The target is a DUF6931 family protein from unclassified Endozoicomonas, possibly a single domain of it.

Target sequence: MLVTKQTLKKIPQSLATDILQRYEQDRSFRALVYPAMTPVELINLLAQEKMQQELVVFLSHCLLAMESIWWGYLCIDSTGLSLPETEQKTLDVVRRWLHQPVEEYRRMAEIAAQQAGLDNACGWLAQGVFWSGGSITPVNGPQSPAPAWLYAHAVAGAICLAAVLPDGREGDKRYRQFIDMGIDLADGGRGS

Starting binder sequence: GNKEAVKIIVKFLIDIIRSWFIGYMEEQKGVIKDILKAIKKKIDDEIIDEALEVLDEDADDDDEVEEKKEKMLEKLEKLLEKLEQ

All structures and effects on binding described here come from computed models of the complex, not from measurements.

What does I8→Y + Q28→L + D34→S do to the starting binder? It is predicted to destabilize the complex greatly, so the start remains the incumbent, the best design so far. In binder helix 1, Y8 leaves target L161 and reaches Q53 and Y175. In helix 2, L28 gives up the glutamine's hydrogen bonds to target W131 and the I136 backbone, while position 34 stays peripheral. The whole binder shifts, and no single edit can be blamed.

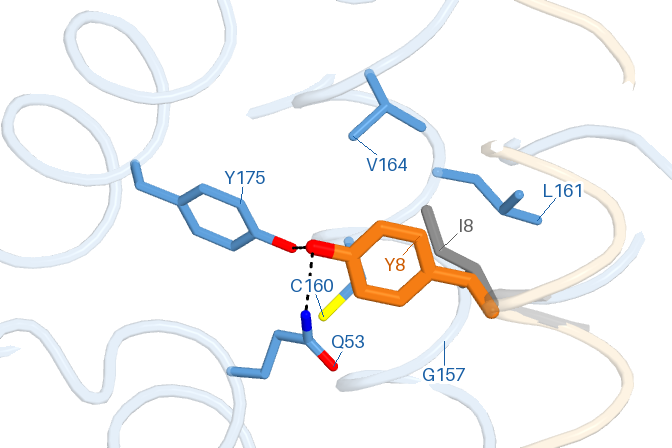
Binder I8→Y near target Q53, C160, L161 and Y175, with the old side chain gray, the new one orange and target residues blue. Only one of the repeated predictions is pictured each time, with dashes for its possible hydrogen bonds; only those that persist from model to model count as bonds in the text.

How does D15→L, in helix 1, fare? This edit is predicted to strengthen binding and is carried forward in the new incumbent. Both aspartate and leucine lie against target H153. Since the partner is unchanged, the likely gain is chemical: a nonpolar side chain can cover the histidine ring without the cost of stripping water from a carboxylate.

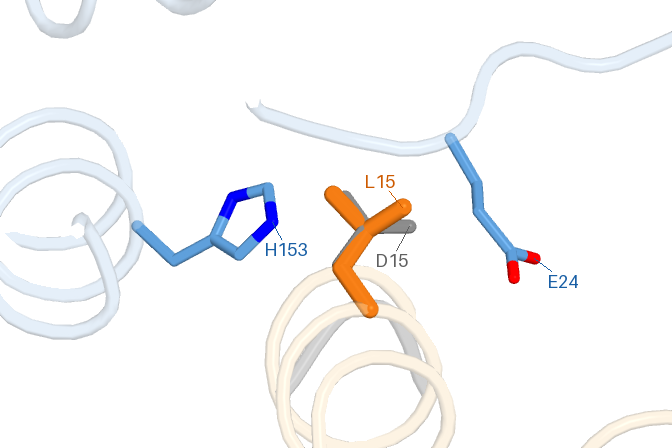
Binder D15→L with target E24 and H153.

What follows from F12→I? The variant is expected to be a weaker binder than the incumbent. From helix 1, phenylalanine spans target V57, W124, A156, G157 and C160. Isoleucine picks up H153 but loses V57 and C160, suggesting that it cannot fill the space the ring occupies.

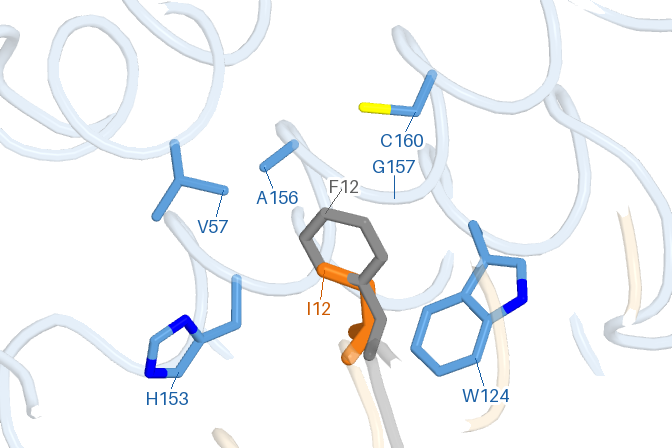
Binder F12→I among target V57, W124, H153 and C160.

What is the effect of I9→Y + K11→Q + A38→K? Binding is predicted to weaken sharply. In the incumbent, binder I9 nestles against target D119, W124 and L161, binder K11 hydrogen-bonds to target Q53, and binder A38 rests on target D119. The variant cannot be placed reliably, so there are no new contacts to show which edit is responsible.

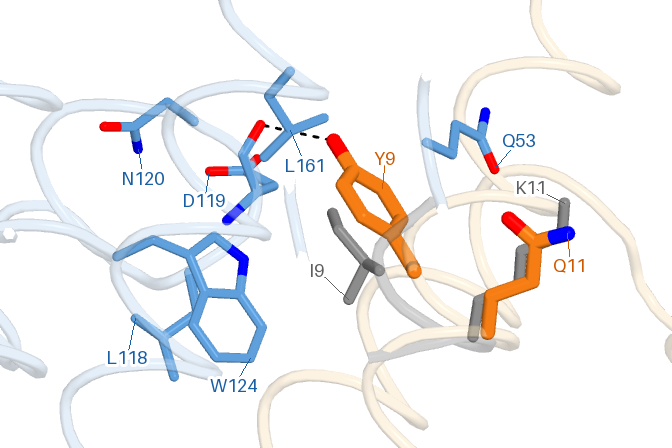
Binder I9→Y + K11→Q near target Q53, D119, W124 and L161.

And I9→W alone? It is predicted to destabilize the complex severely, again leaving no dependable binding arrangement. Here position 9 is isolated. The space bounded by target D119, W124 and L161 is probably too small for an indole, and similar crowding may have affected the tyrosine in the previous trial.

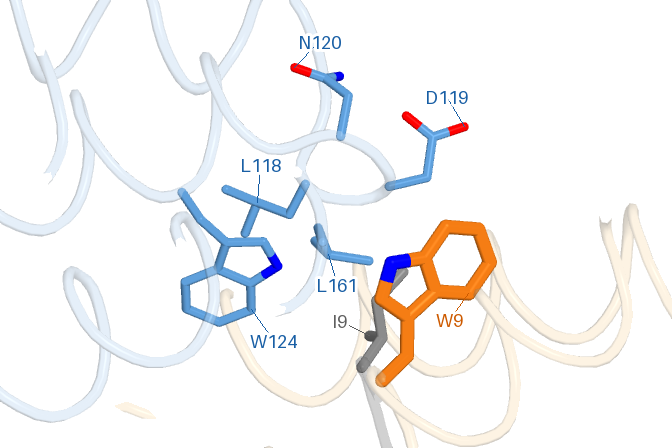
Binder I9→W beside target D119, W124 and L161.

What happens with D34→Y in helix 2? The edit is predicted to weaken binding. Aspartate only grazes target Q114 and L118, whereas tyrosine settles against Q114. Farther away, binder S19 loses its hydrogen bond to target H153, and binder W20 leaves target P147. The local contacts do not explain the result.

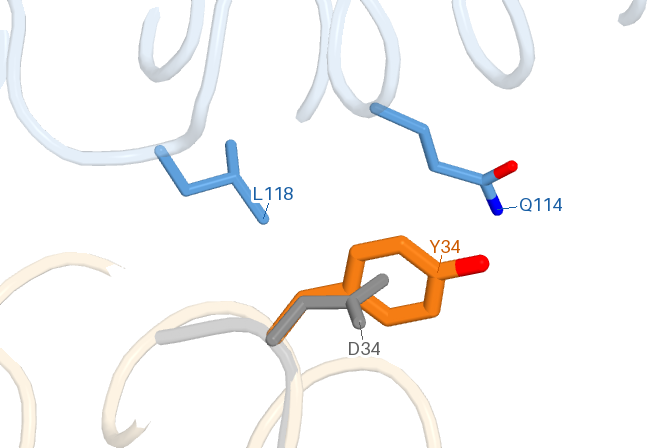
Binder D34→Y with target Q114 and L118.

How does I9→L + F12→L + Y24→F compare with the incumbent? A weaker binder is expected. Binder L9 retains only target W124, and binder L12 loses target V57, A156 and C160 while gaining H153. In helix 2, F24 still meets target P147 but lacks the hydroxyl that bonded to the P145 backbone. The poorer reach at position 12 recalls F12→I, though this trial cannot separate the edits.

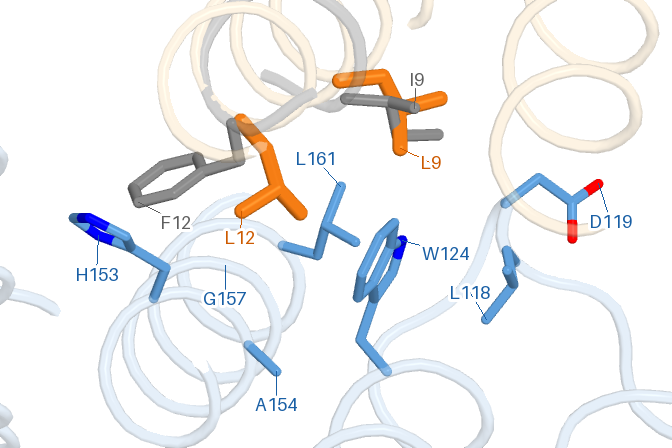
Binder F12→L + I9→L near target W124, H153, G157 and L161.

What about F12→V + R18→K + I35→V? Together they are predicted to destabilize the complex. Of the phenylalanine's target partners, valine keeps just W124. Binder K18 moves closer to target E24, and binder V35 adds target W124 to its contact with L118. Shrinking position 12 is the likeliest cause, given the earlier trials there.

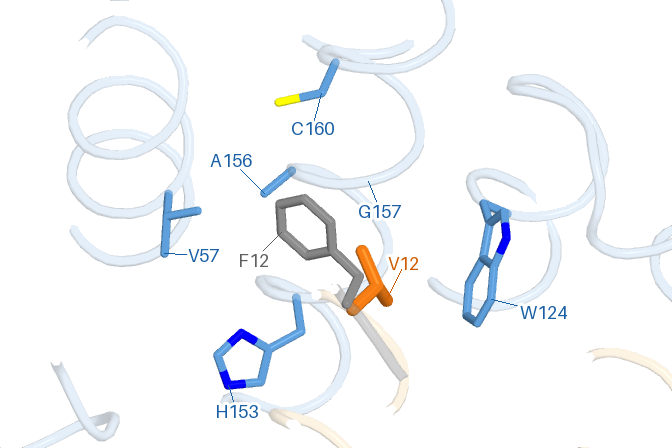
Binder F12→V among target V57, W124, A156 and C160.

What does the charge reversal K42→E do? It is predicted to weaken binding. The lysine, in helix 2, forms a salt bridge with target D119. Glutamate removes that pairing and puts a negative charge beside the aspartate, where the two presumably repel.

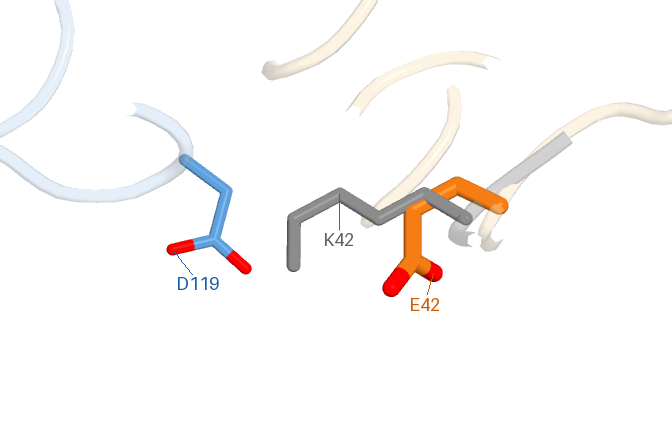
Binder K42→E with target D119.

How does the complex respond to I8→V + I9→A + W20→I? Its predicted stability is about the same, and the incumbent stays. Binder V8 keeps target C160 and L161 but not V164. Binder A9 only brushes target W124, and I20, in the binder's loop, scarcely reaches target L150. The salt bridge from binder K42 also disappears. New contacts, including binder E4 with target V164 and binder F21 with target P147, may compensate.

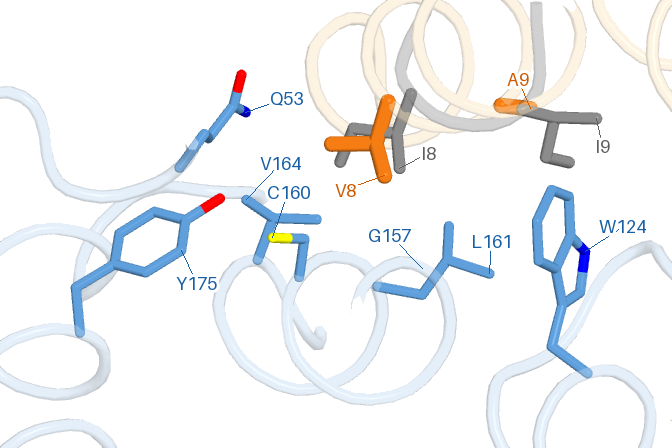
Binder I8→V + I9→A near target W124, C160, L161 and V164.

What comes of I8→Y + I9→Q + R18→H? This is expected to be a much weaker binder, with no trustworthy placement on the target. Binder R18 had little contact to lose, but both isoleucines lay against target L161. Bulk at position 8 or polarity at position 9 could disturb that nonpolar patch, although neither is tested alone.

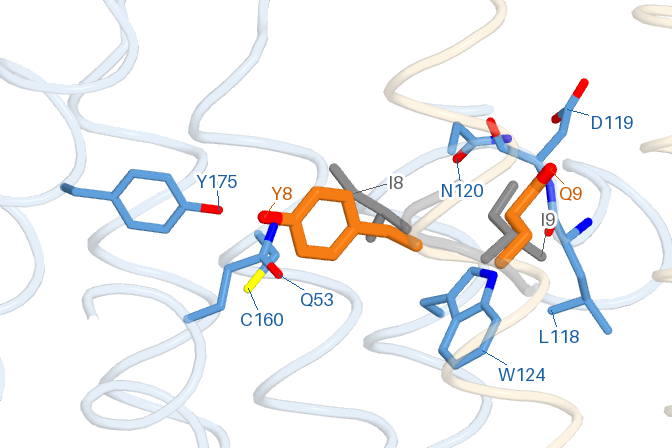
Binder I8→Y + I9→Q, laid onto the earlier design's pose, near target Q53, D119, W124 and C160.

How does I16→R, in helix 1, affect binding? It is predicted to weaken binding greatly. Isoleucine sits among target W124, W131 and L150, whereas arginine leaves both tryptophans and lies along L150 and H153. Binder S19 and W20 lose contacts too. A charged group appears poorly suited to this hydrophobic hollow.

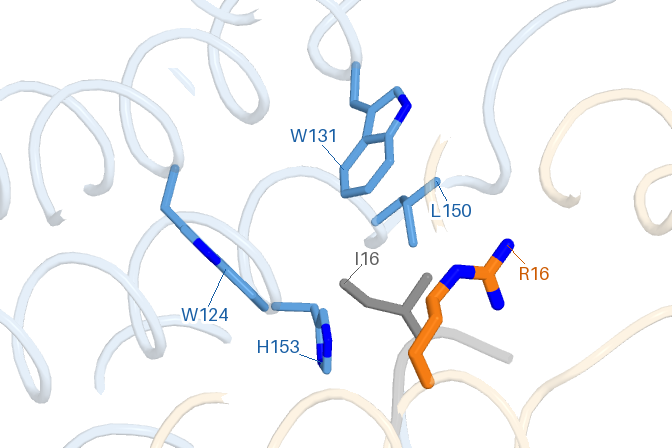
Binder I16→R among target W124, W131, L150 and H153.

What changes with I8→M? The edit is predicted to destabilize the complex. Methionine keeps target C160, L161 and V164 and adds Q53, so the contacts alone give no explanation. One possibility is that its flexible chain costs more to hold in place than a compact, branched one.

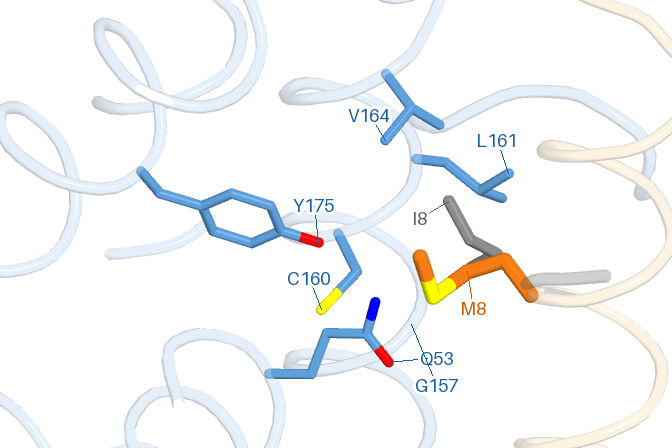
Binder I8→M beside target Q53, C160, L161 and V164.

What does R18→K do by itself? Predicted binding is essentially unchanged, and the incumbent keeps its arginine. Either residue offers a positive charge from helix 1 and only skims target E24. This suggests that the same edit contributed little to the loss when it accompanied F12→V + I35→V.

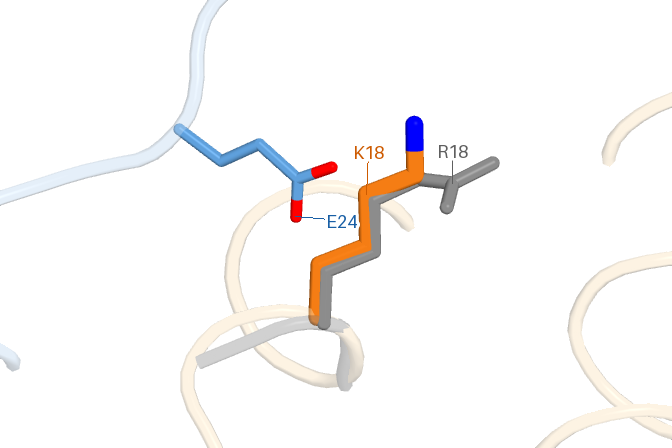
Binder R18→K with target E24.

How does Q28→Y + V31→F + I35→V, all in helix 2, turn out? The combination is predicted to stabilize the complex and becomes the incumbent. Binder Y28 trades the glutamine's hydrogen bonds for packing across target W131, I136, P147 and L150. Binder F31 keeps target Q127 and W131 and extends to L118 and W124, while binder V35 stays on target L118. Broader aromatic coverage plausibly outweighs the lost hydrogen bonds, including that of binder Y24 to target P145, whereas the earlier L28 offered little packing in return. No edit can be credited individually.

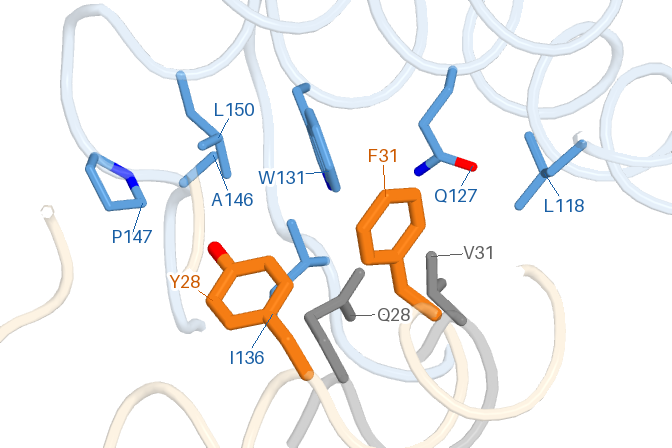
Binder Q28→Y + V31→F near target L118, Q127, W131, I136, P147 and L150.

What is the effect of I9→L on this incumbent? It is expected to bind about equally well, so the edit is not kept. Leucine meets target D119, W124 and L161 just as isoleucine does, suggesting that either branching pattern fits.

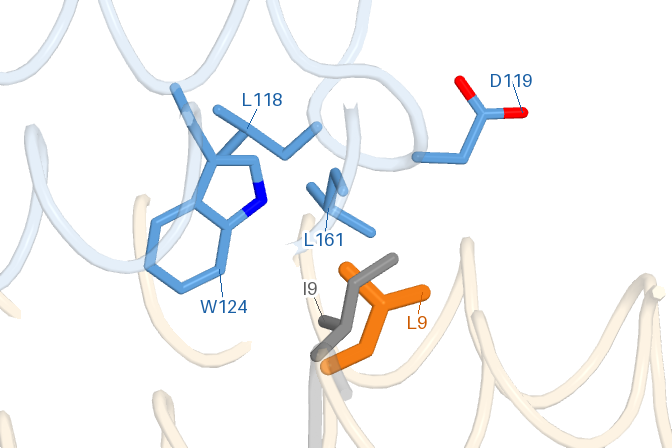
Binder I9→L beside target L118, D119, W124 and L161.

The best design overall carries D15→L + Q28→Y + V31→F + I35→V. It has a confidently modelled interface and is expected to be a stronger binder than the start.

Final binder sequence: GNKEAVKIIVKFLILIIRSWFIGYMEEYKGFIKDVLKAIKKKIDDEIIDEALEVLDEDADDDDEVEEKKEKMLEKLEKLLEKLEQ

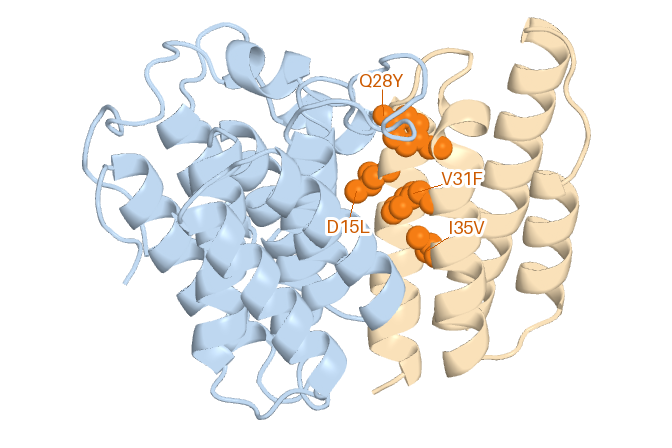
The final complex, with the target pale blue, the binder pale orange and side chains that differ from the start as orange spheres.

The predictions favor a binder whose two helices cover the nonpolar surface around target W124 and W131. On binder helix 1, they favor phenylalanine at 12, a hydrophobic isoleucine at 16, and leucine over aspartate at 15, facing target H153. Binder positions 8 and 9 suit compact aliphatic residues, with isoleucine serving at both and leucine also fitting at 9. On helix 2, aromatic Y28 and F31 are favored as a set with V35. Around the edge, the best design retains binder K11 with target Q53, binder Y24 with target P147, binder E27 with target S144 and binder K42 with target D119.

The predictions argue against methionine at binder position 8, tryptophan at 9, smaller aliphatic residues at 12, arginine at 16, tyrosine at 34 and a negative charge at 42. Tyrosine at 8 or 9 and glutamine at 9 also look unfavorable, though they appear only in combination with other edits.